# Editing a minibinder against GlcG protein

The target is GlcG protein: MEPPLMFSKPSRLFIVVAAFFTAHAAAQSPASAPIPEQLPYDIPYGAPITLAQARTAITAAEAEARRRNWKYAIVVVDSGGNLVSCDKMDGTQLASTEIAEAKARASVRFRRQTKDMQNAINNGATGNLSIPGILAGEGGIPIVVGGQLIGAIGTSGGAGVQDSVIAAAGAAAIR

The starting minibinder is: MSEIIKQFQEALDNSDDLDELTDAYIDSQLTLLKLGKEIAAKHGDDPDAYASNEDFQKLLSVTSRIDAKKEAILEAQQ

All structures and binding effects here come from computation, not from experiment.

## Helix 2 and its neighbours

The first candidate, D27T with L33N and R65Y, is predicted to bind much more weakly than the starting sequence. On binder helix 2, Asp27 hydrogen-bonds to target Gln93 and Leu33 rests against target Ile99 and Ala102; Arg65 on helix 4 has no lasting partner. The candidate cannot be placed reliably, but polar asparagine may suit that hydrophobic patch poorly.

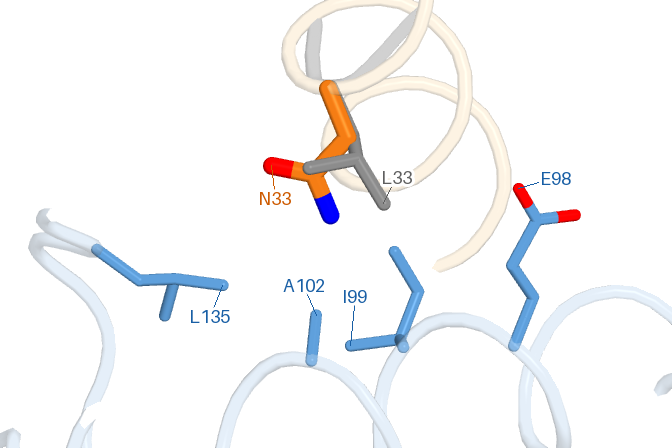
L33N overlaid on the parent pose, with the old side chain gray, the new one orange, and target Glu98, Ile99, Ala102 and Leu135 blue. Throughout, dashed lines are the polar contacts of just the one model drawn; the text goes by what most predictions agree on, which may be fewer bonds.

Predicted affinity decreases with I26S, L30Y and Y50L. In the parent sequence, Ile26 and Leu30 flank target Ala95, while Tyr50 on helix 3 meets target Leu129 and Ser130. The new pose is uncertain; shrinking one aliphatic residue and enlarging its neighbour may spoil the fit.

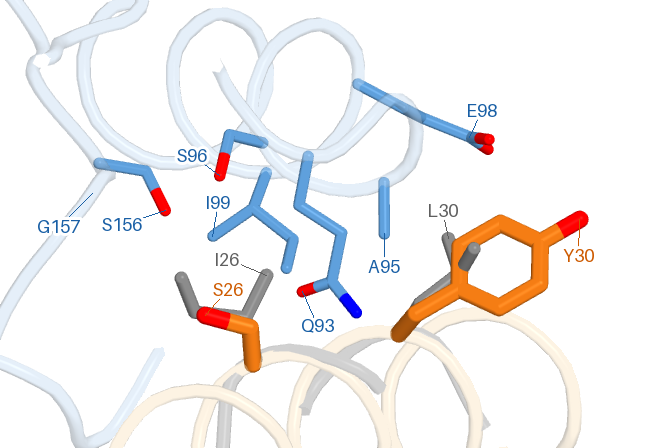
I26S and L30Y beside target Gln93, Ala95, Glu98 and Ile99.

Combining Q29M, L33M and K70R gives a candidate far inferior by the score. Binder Gln29 and Leu33 originally share target Ile99, and Lys70 on helix 4 lies against target Ala159. No dependable pose emerges, so the contacts cannot say which edit matters.

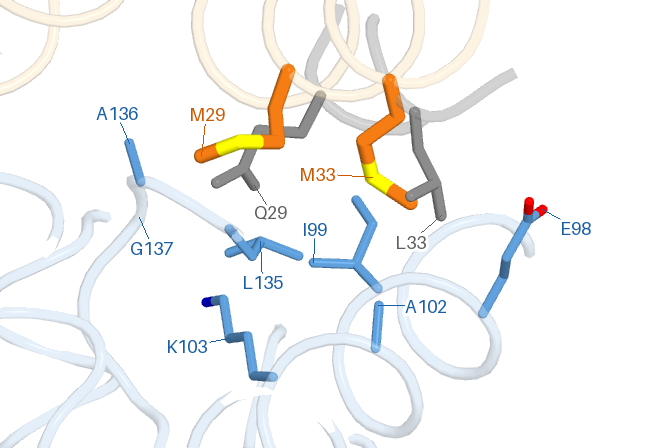
Q29M and L33M near target Ile99, Ala102 and Leu135.

With I26L, D45Q and R65Y, the binder is predicted to bind more weakly. Of these positions, only Ile26 has steady partners, target Gln93, Ala95 and Gly157. Leucine's different branching may fit them less well, though the new contacts are unresolved.

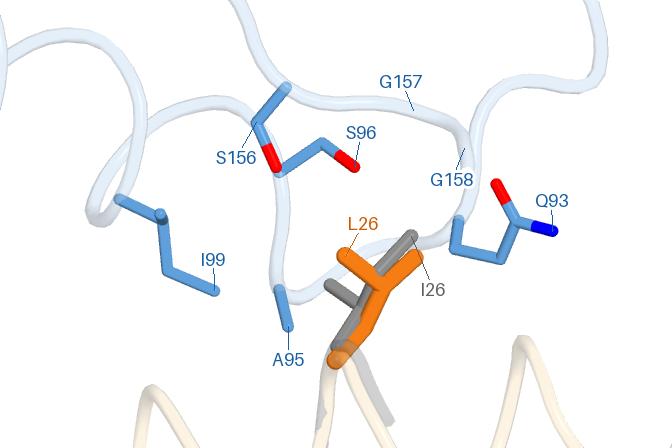
I26L among target Gln93, Ala95 and Gly157.

The D27H, R65L and E71F candidate is inferior by the score. It replaces binder Asp27, which bonds to target Gln93, and Glu71 on helix 4, which touches target Val161. Rings may be awkward at either site, but there is no trustworthy pose to confirm it.

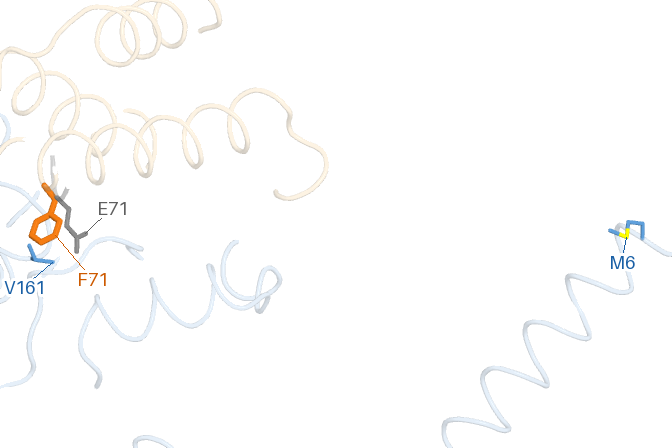
E71F with target Met6 and Val161.

Q29R plus L30E sharply decreases predicted affinity. Both binder positions originally contact target Ile99, and Leu30 also reaches target Ala95 and Glu98. The candidate's placement is unclear, but burying charges here, including an acid beside target Glu98, is plausibly costly.

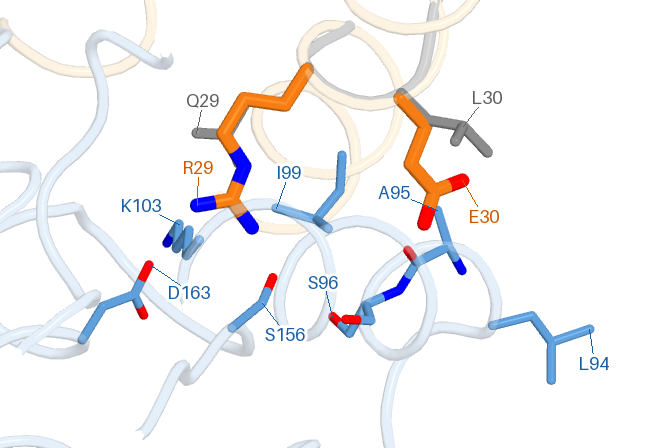
Q29R and L30E overlaid on the parent pose, near target Ala95, Ile99 and Lys103.

## Helix 4 and the target loops

Q57M and E75K together are predicted to bind more tightly. Neither helix 4 position had a steady partner; now Met57 grazes target Leu129, while Lys75 stays free. Binder Leu33 also picks up target Gly133. A little extra hydrophobic contact may help, though it is a thin explanation. Both edits enter the parent sequence.

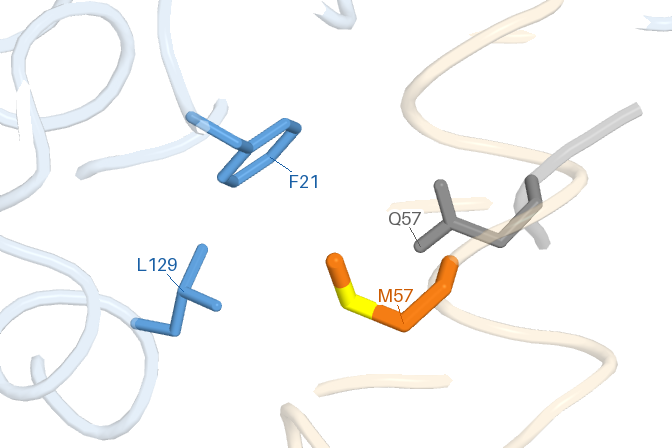
Q57M with target Phe21 and Leu129.

Against this new parent sequence, F56V, D67F and E71W are far inferior by the score. Along helix 4, Phe56 covers target Leu129 and Leu135, Asp67 bonds to the backbone of target Gly160, and Glu71 meets target Val161. The pose becomes uncertain, perhaps because valine offers less surface and a phenylalanine side chain cannot keep that bond.

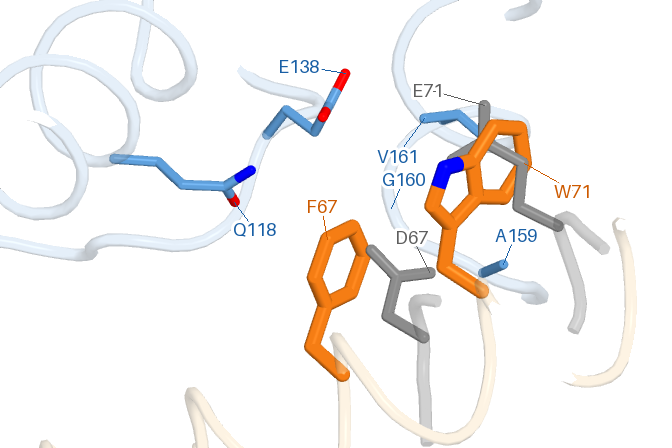
D67F and E71W near target Glu138, Gly160 and Val161.

Predicted affinity falls steeply for L33E, P47N and M57G. These remove nonpolar binder side chains that meet target Gly133, Gly127 and, lightly, Leu129, respectively. The new contacts cannot be read, but losing Pro47 from helix 3 and putting glycine in helix 4 could also loosen the fold.

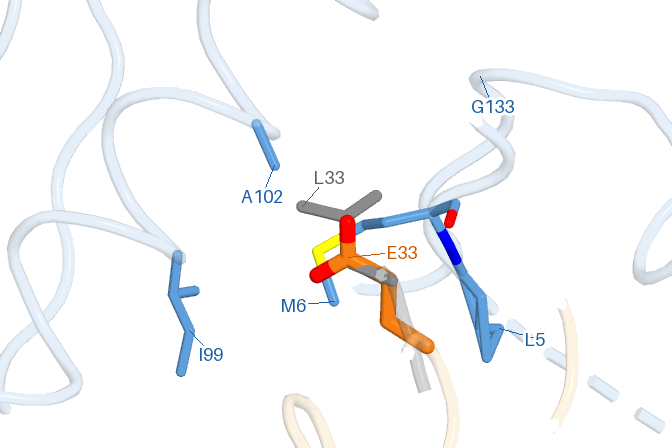
L33E beside target Ile99, Ala102 and Gly133.

A candidate carrying Y50F, R65G and K70R is predicted to bind far more weakly. Binder Phe50 keeps target Leu129 and Ser130, and Arg70 keeps target Ala159 while adding a hydrogen bond to Gln162. Elsewhere, binder Lys37 gains a salt bridge to target Glu98, and binder Leu74 loses target Gln162. These exchanges do not explain so large a drop; the missing hydroxyl or a glycine-weakened helix might contribute.

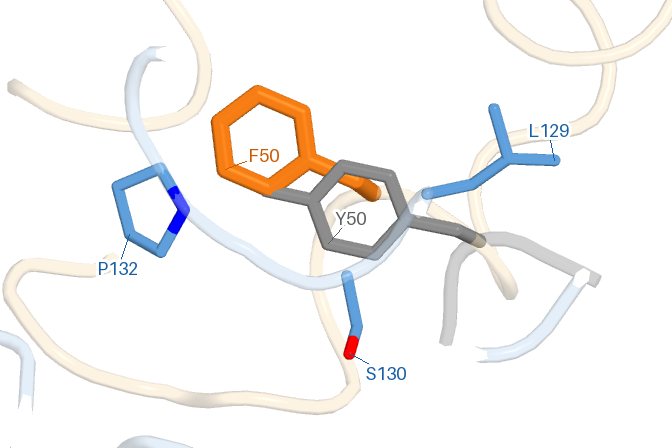
Y50F against target Leu129, Ser130 and Pro132.

L32P, A68G and L74K bring a large decrease in predicted affinity. In the parent sequence, Leu32 touches target Leu135 and Leu74 touches target Gln162. The candidate has no clear placement. Proline in helix 2 and glycine in helix 4 may destabilize the scaffold that presents these contacts.

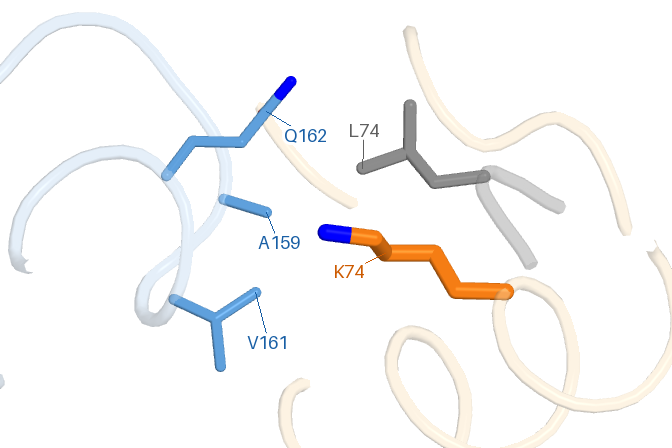
L74K near target Ala159, Val161 and Gln162.

## Across the helical face and the binder loop

By the score, Q9S, L12I and L33K are much inferior to the parent sequence. The two helix 1 positions make no stable target contact, whereas binder Leu33 meets target Gly133. Lysine may be unwelcome there, but the pose is unresolved and effects on folding remain possible.

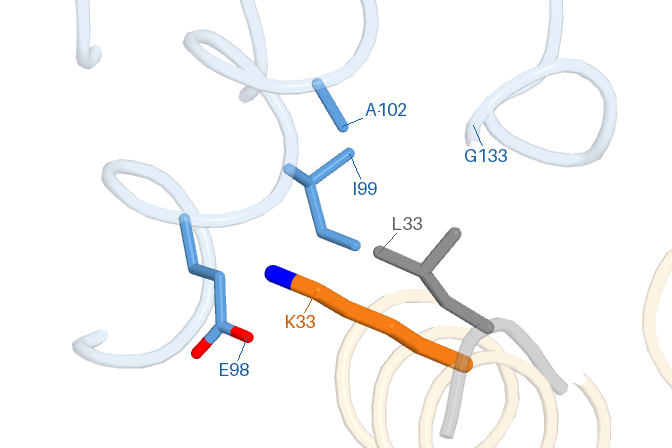
L33K overlaid on the parent pose, with target Ile99, Ala102 and Gly133.

D23E, I26V and D27N decrease predicted affinity. Binder Glu23 engages target Gln93 more fully than aspartate did, and Asn27 preserves the hydrogen bond to it. Binder Val26 retains target Gln93 and Ala95 but trades Gly157 for Ser96, so isoleucine's reach to the glycine loop may matter.

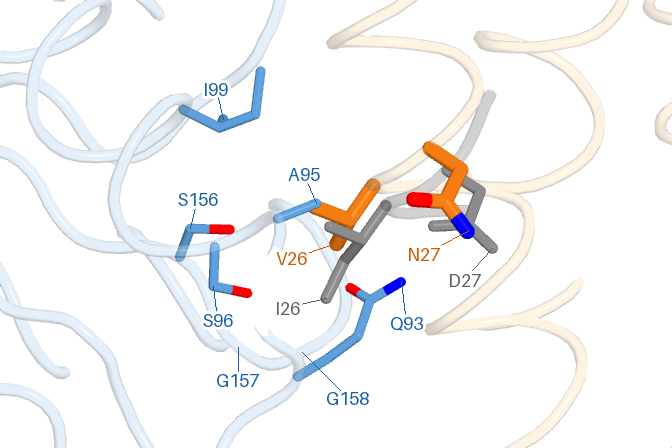
I26V and D27N with target Gln93, Ala95, Ser96 and Gly157.

The pair Y25L and K70R is predicted to bind much more weakly. Binder Tyr25 and Lys70 converge on target Ala159 from helices 2 and 4. Changing both may disrupt that enclosure, although the modelled complex is too uncertain to show it.

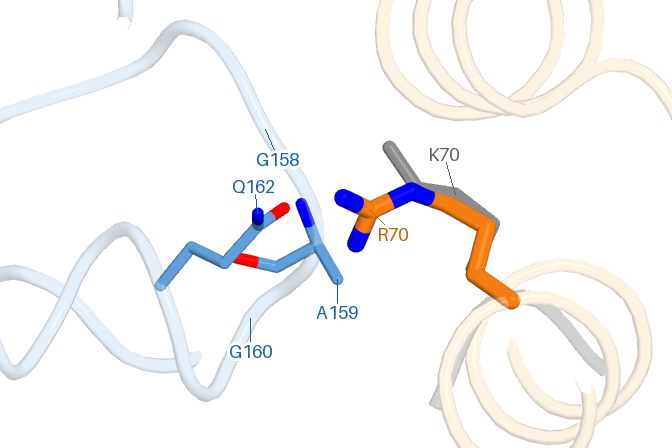
K70R overlaid on the parent pose, beside target Ala159 and Gln162.

For L30M with F56S, predicted affinity decreases greatly. Binder Met30 keeps target Ala95, Glu98 and Ile99, but Ser56 loses phenylalanine's hold on target Leu129 and Leu135. The binder shifts, gaining contacts with target Glu98, Thr126 and Ser130. Lost hydrophobic cover is the likelier cause, though neither edit is tested alone.

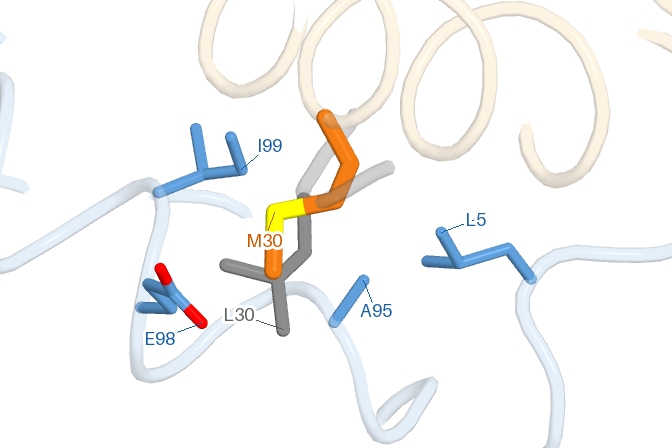
L30M against target Ala95, Glu98 and Ile99.

Introducing Q29D, L60E and R65E leaves the candidate far inferior by the score. In the parent sequence, Gln29 contacts target Ile99 and bonds to the backbone of Ala136, while Leu60 brushes target Leu129 and Leu135. No reliable pose results; carboxylates would probably gain little for shedding water against these nonpolar groups.

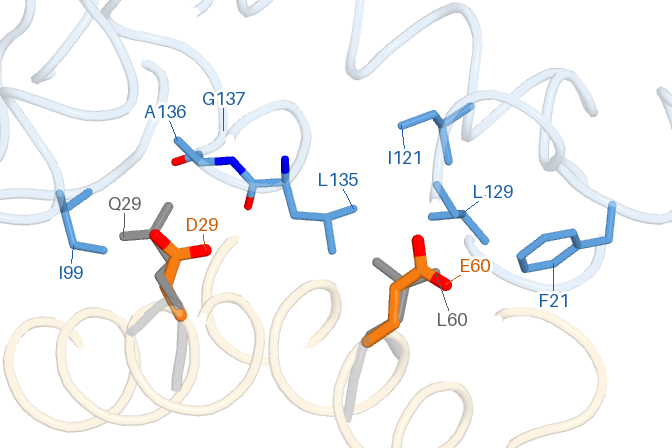
Q29D and L60E overlaid on the parent pose, near target Ile99, Leu129, Leu135 and Ala136.

With K34H, D45Y and K70M, the binder is predicted to bind far more tightly. On helix 2, His34 hydrogen-bonds to target Glu98, which lysine only skimmed. In the binder loop, Tyr45 lies against target Ser130 and Pro132, where aspartate had no steady contact. Binder Met70 keeps target Ala159 without carrying a charge. Binder Thr22 and Pro47 also gain target Gly158 and Ser130, respectively, while Leu33 loses target Gly133. The added bond, aromatic contact with proline and a less polar partner for alanine could each contribute. All three edits are kept.

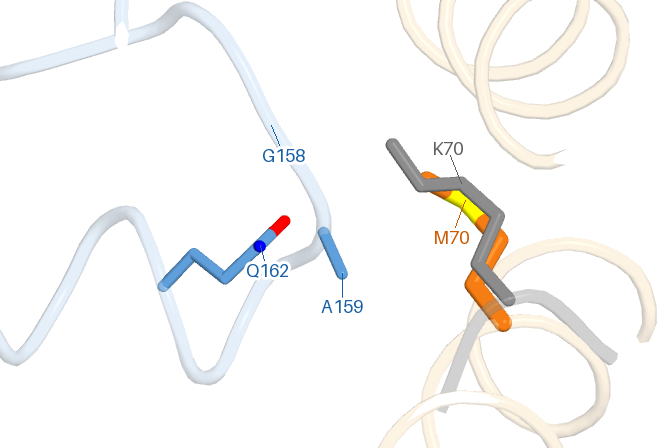
K70M beside target Gly158, Ala159 and Gln162.

## The whole interface

The best design carries K34H, D45Y, Q57M, K70M and E75K, and is far superior to the start by the score: MSEIIKQFQEALDNSDDLDELTDAYIDSQLTLLHLGKEIAAKHGYDPDAYASNEDFMKLLSVTSRIDAKMEAILKAQQ

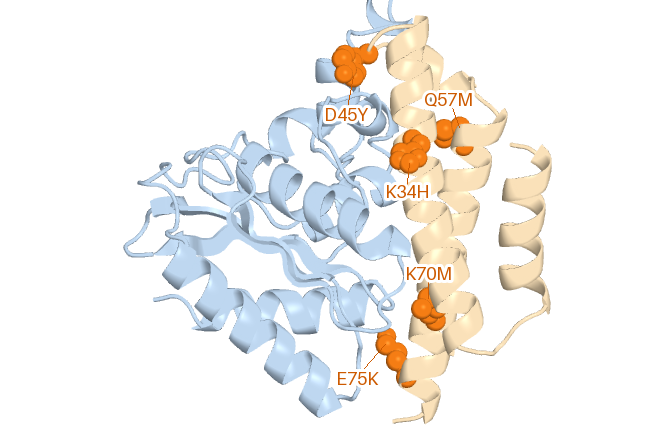
The final complex, with the target pale blue, the binder pale orange and side chains that differ from the start as orange spheres.

The predictions favor a helix 2 with closely fitted aliphatic residues, Ile26 and Leu30, over target Ala95, and neutral Gln29 against target Ile99. Hydrogen bonds border this patch, from binder Asp27 to target Gln93 and from binder His34 to target Glu98. Around target Leu129, Ser130 and Pro132, they favor rings and hydrophobic side chains: binder Tyr45, Pro47, Tyr50, Phe56 and Leu60. Binder Tyr25 and Met70 cover target Ala159, Asp67 bonds to the backbone of target Gly160, and Glu71 and Leu74 extend the contact to target Val161 and Gln162.

The predictions argue against new charges facing hydrophobic patches, a small residue at binder position 56, and new glycine or proline within helices. Every candidate that replaces binder Gln29 or Leu33, or carries K70R, is far inferior by the score. Since edits always come in groups, these preferences are inferences, and none is established for a single position.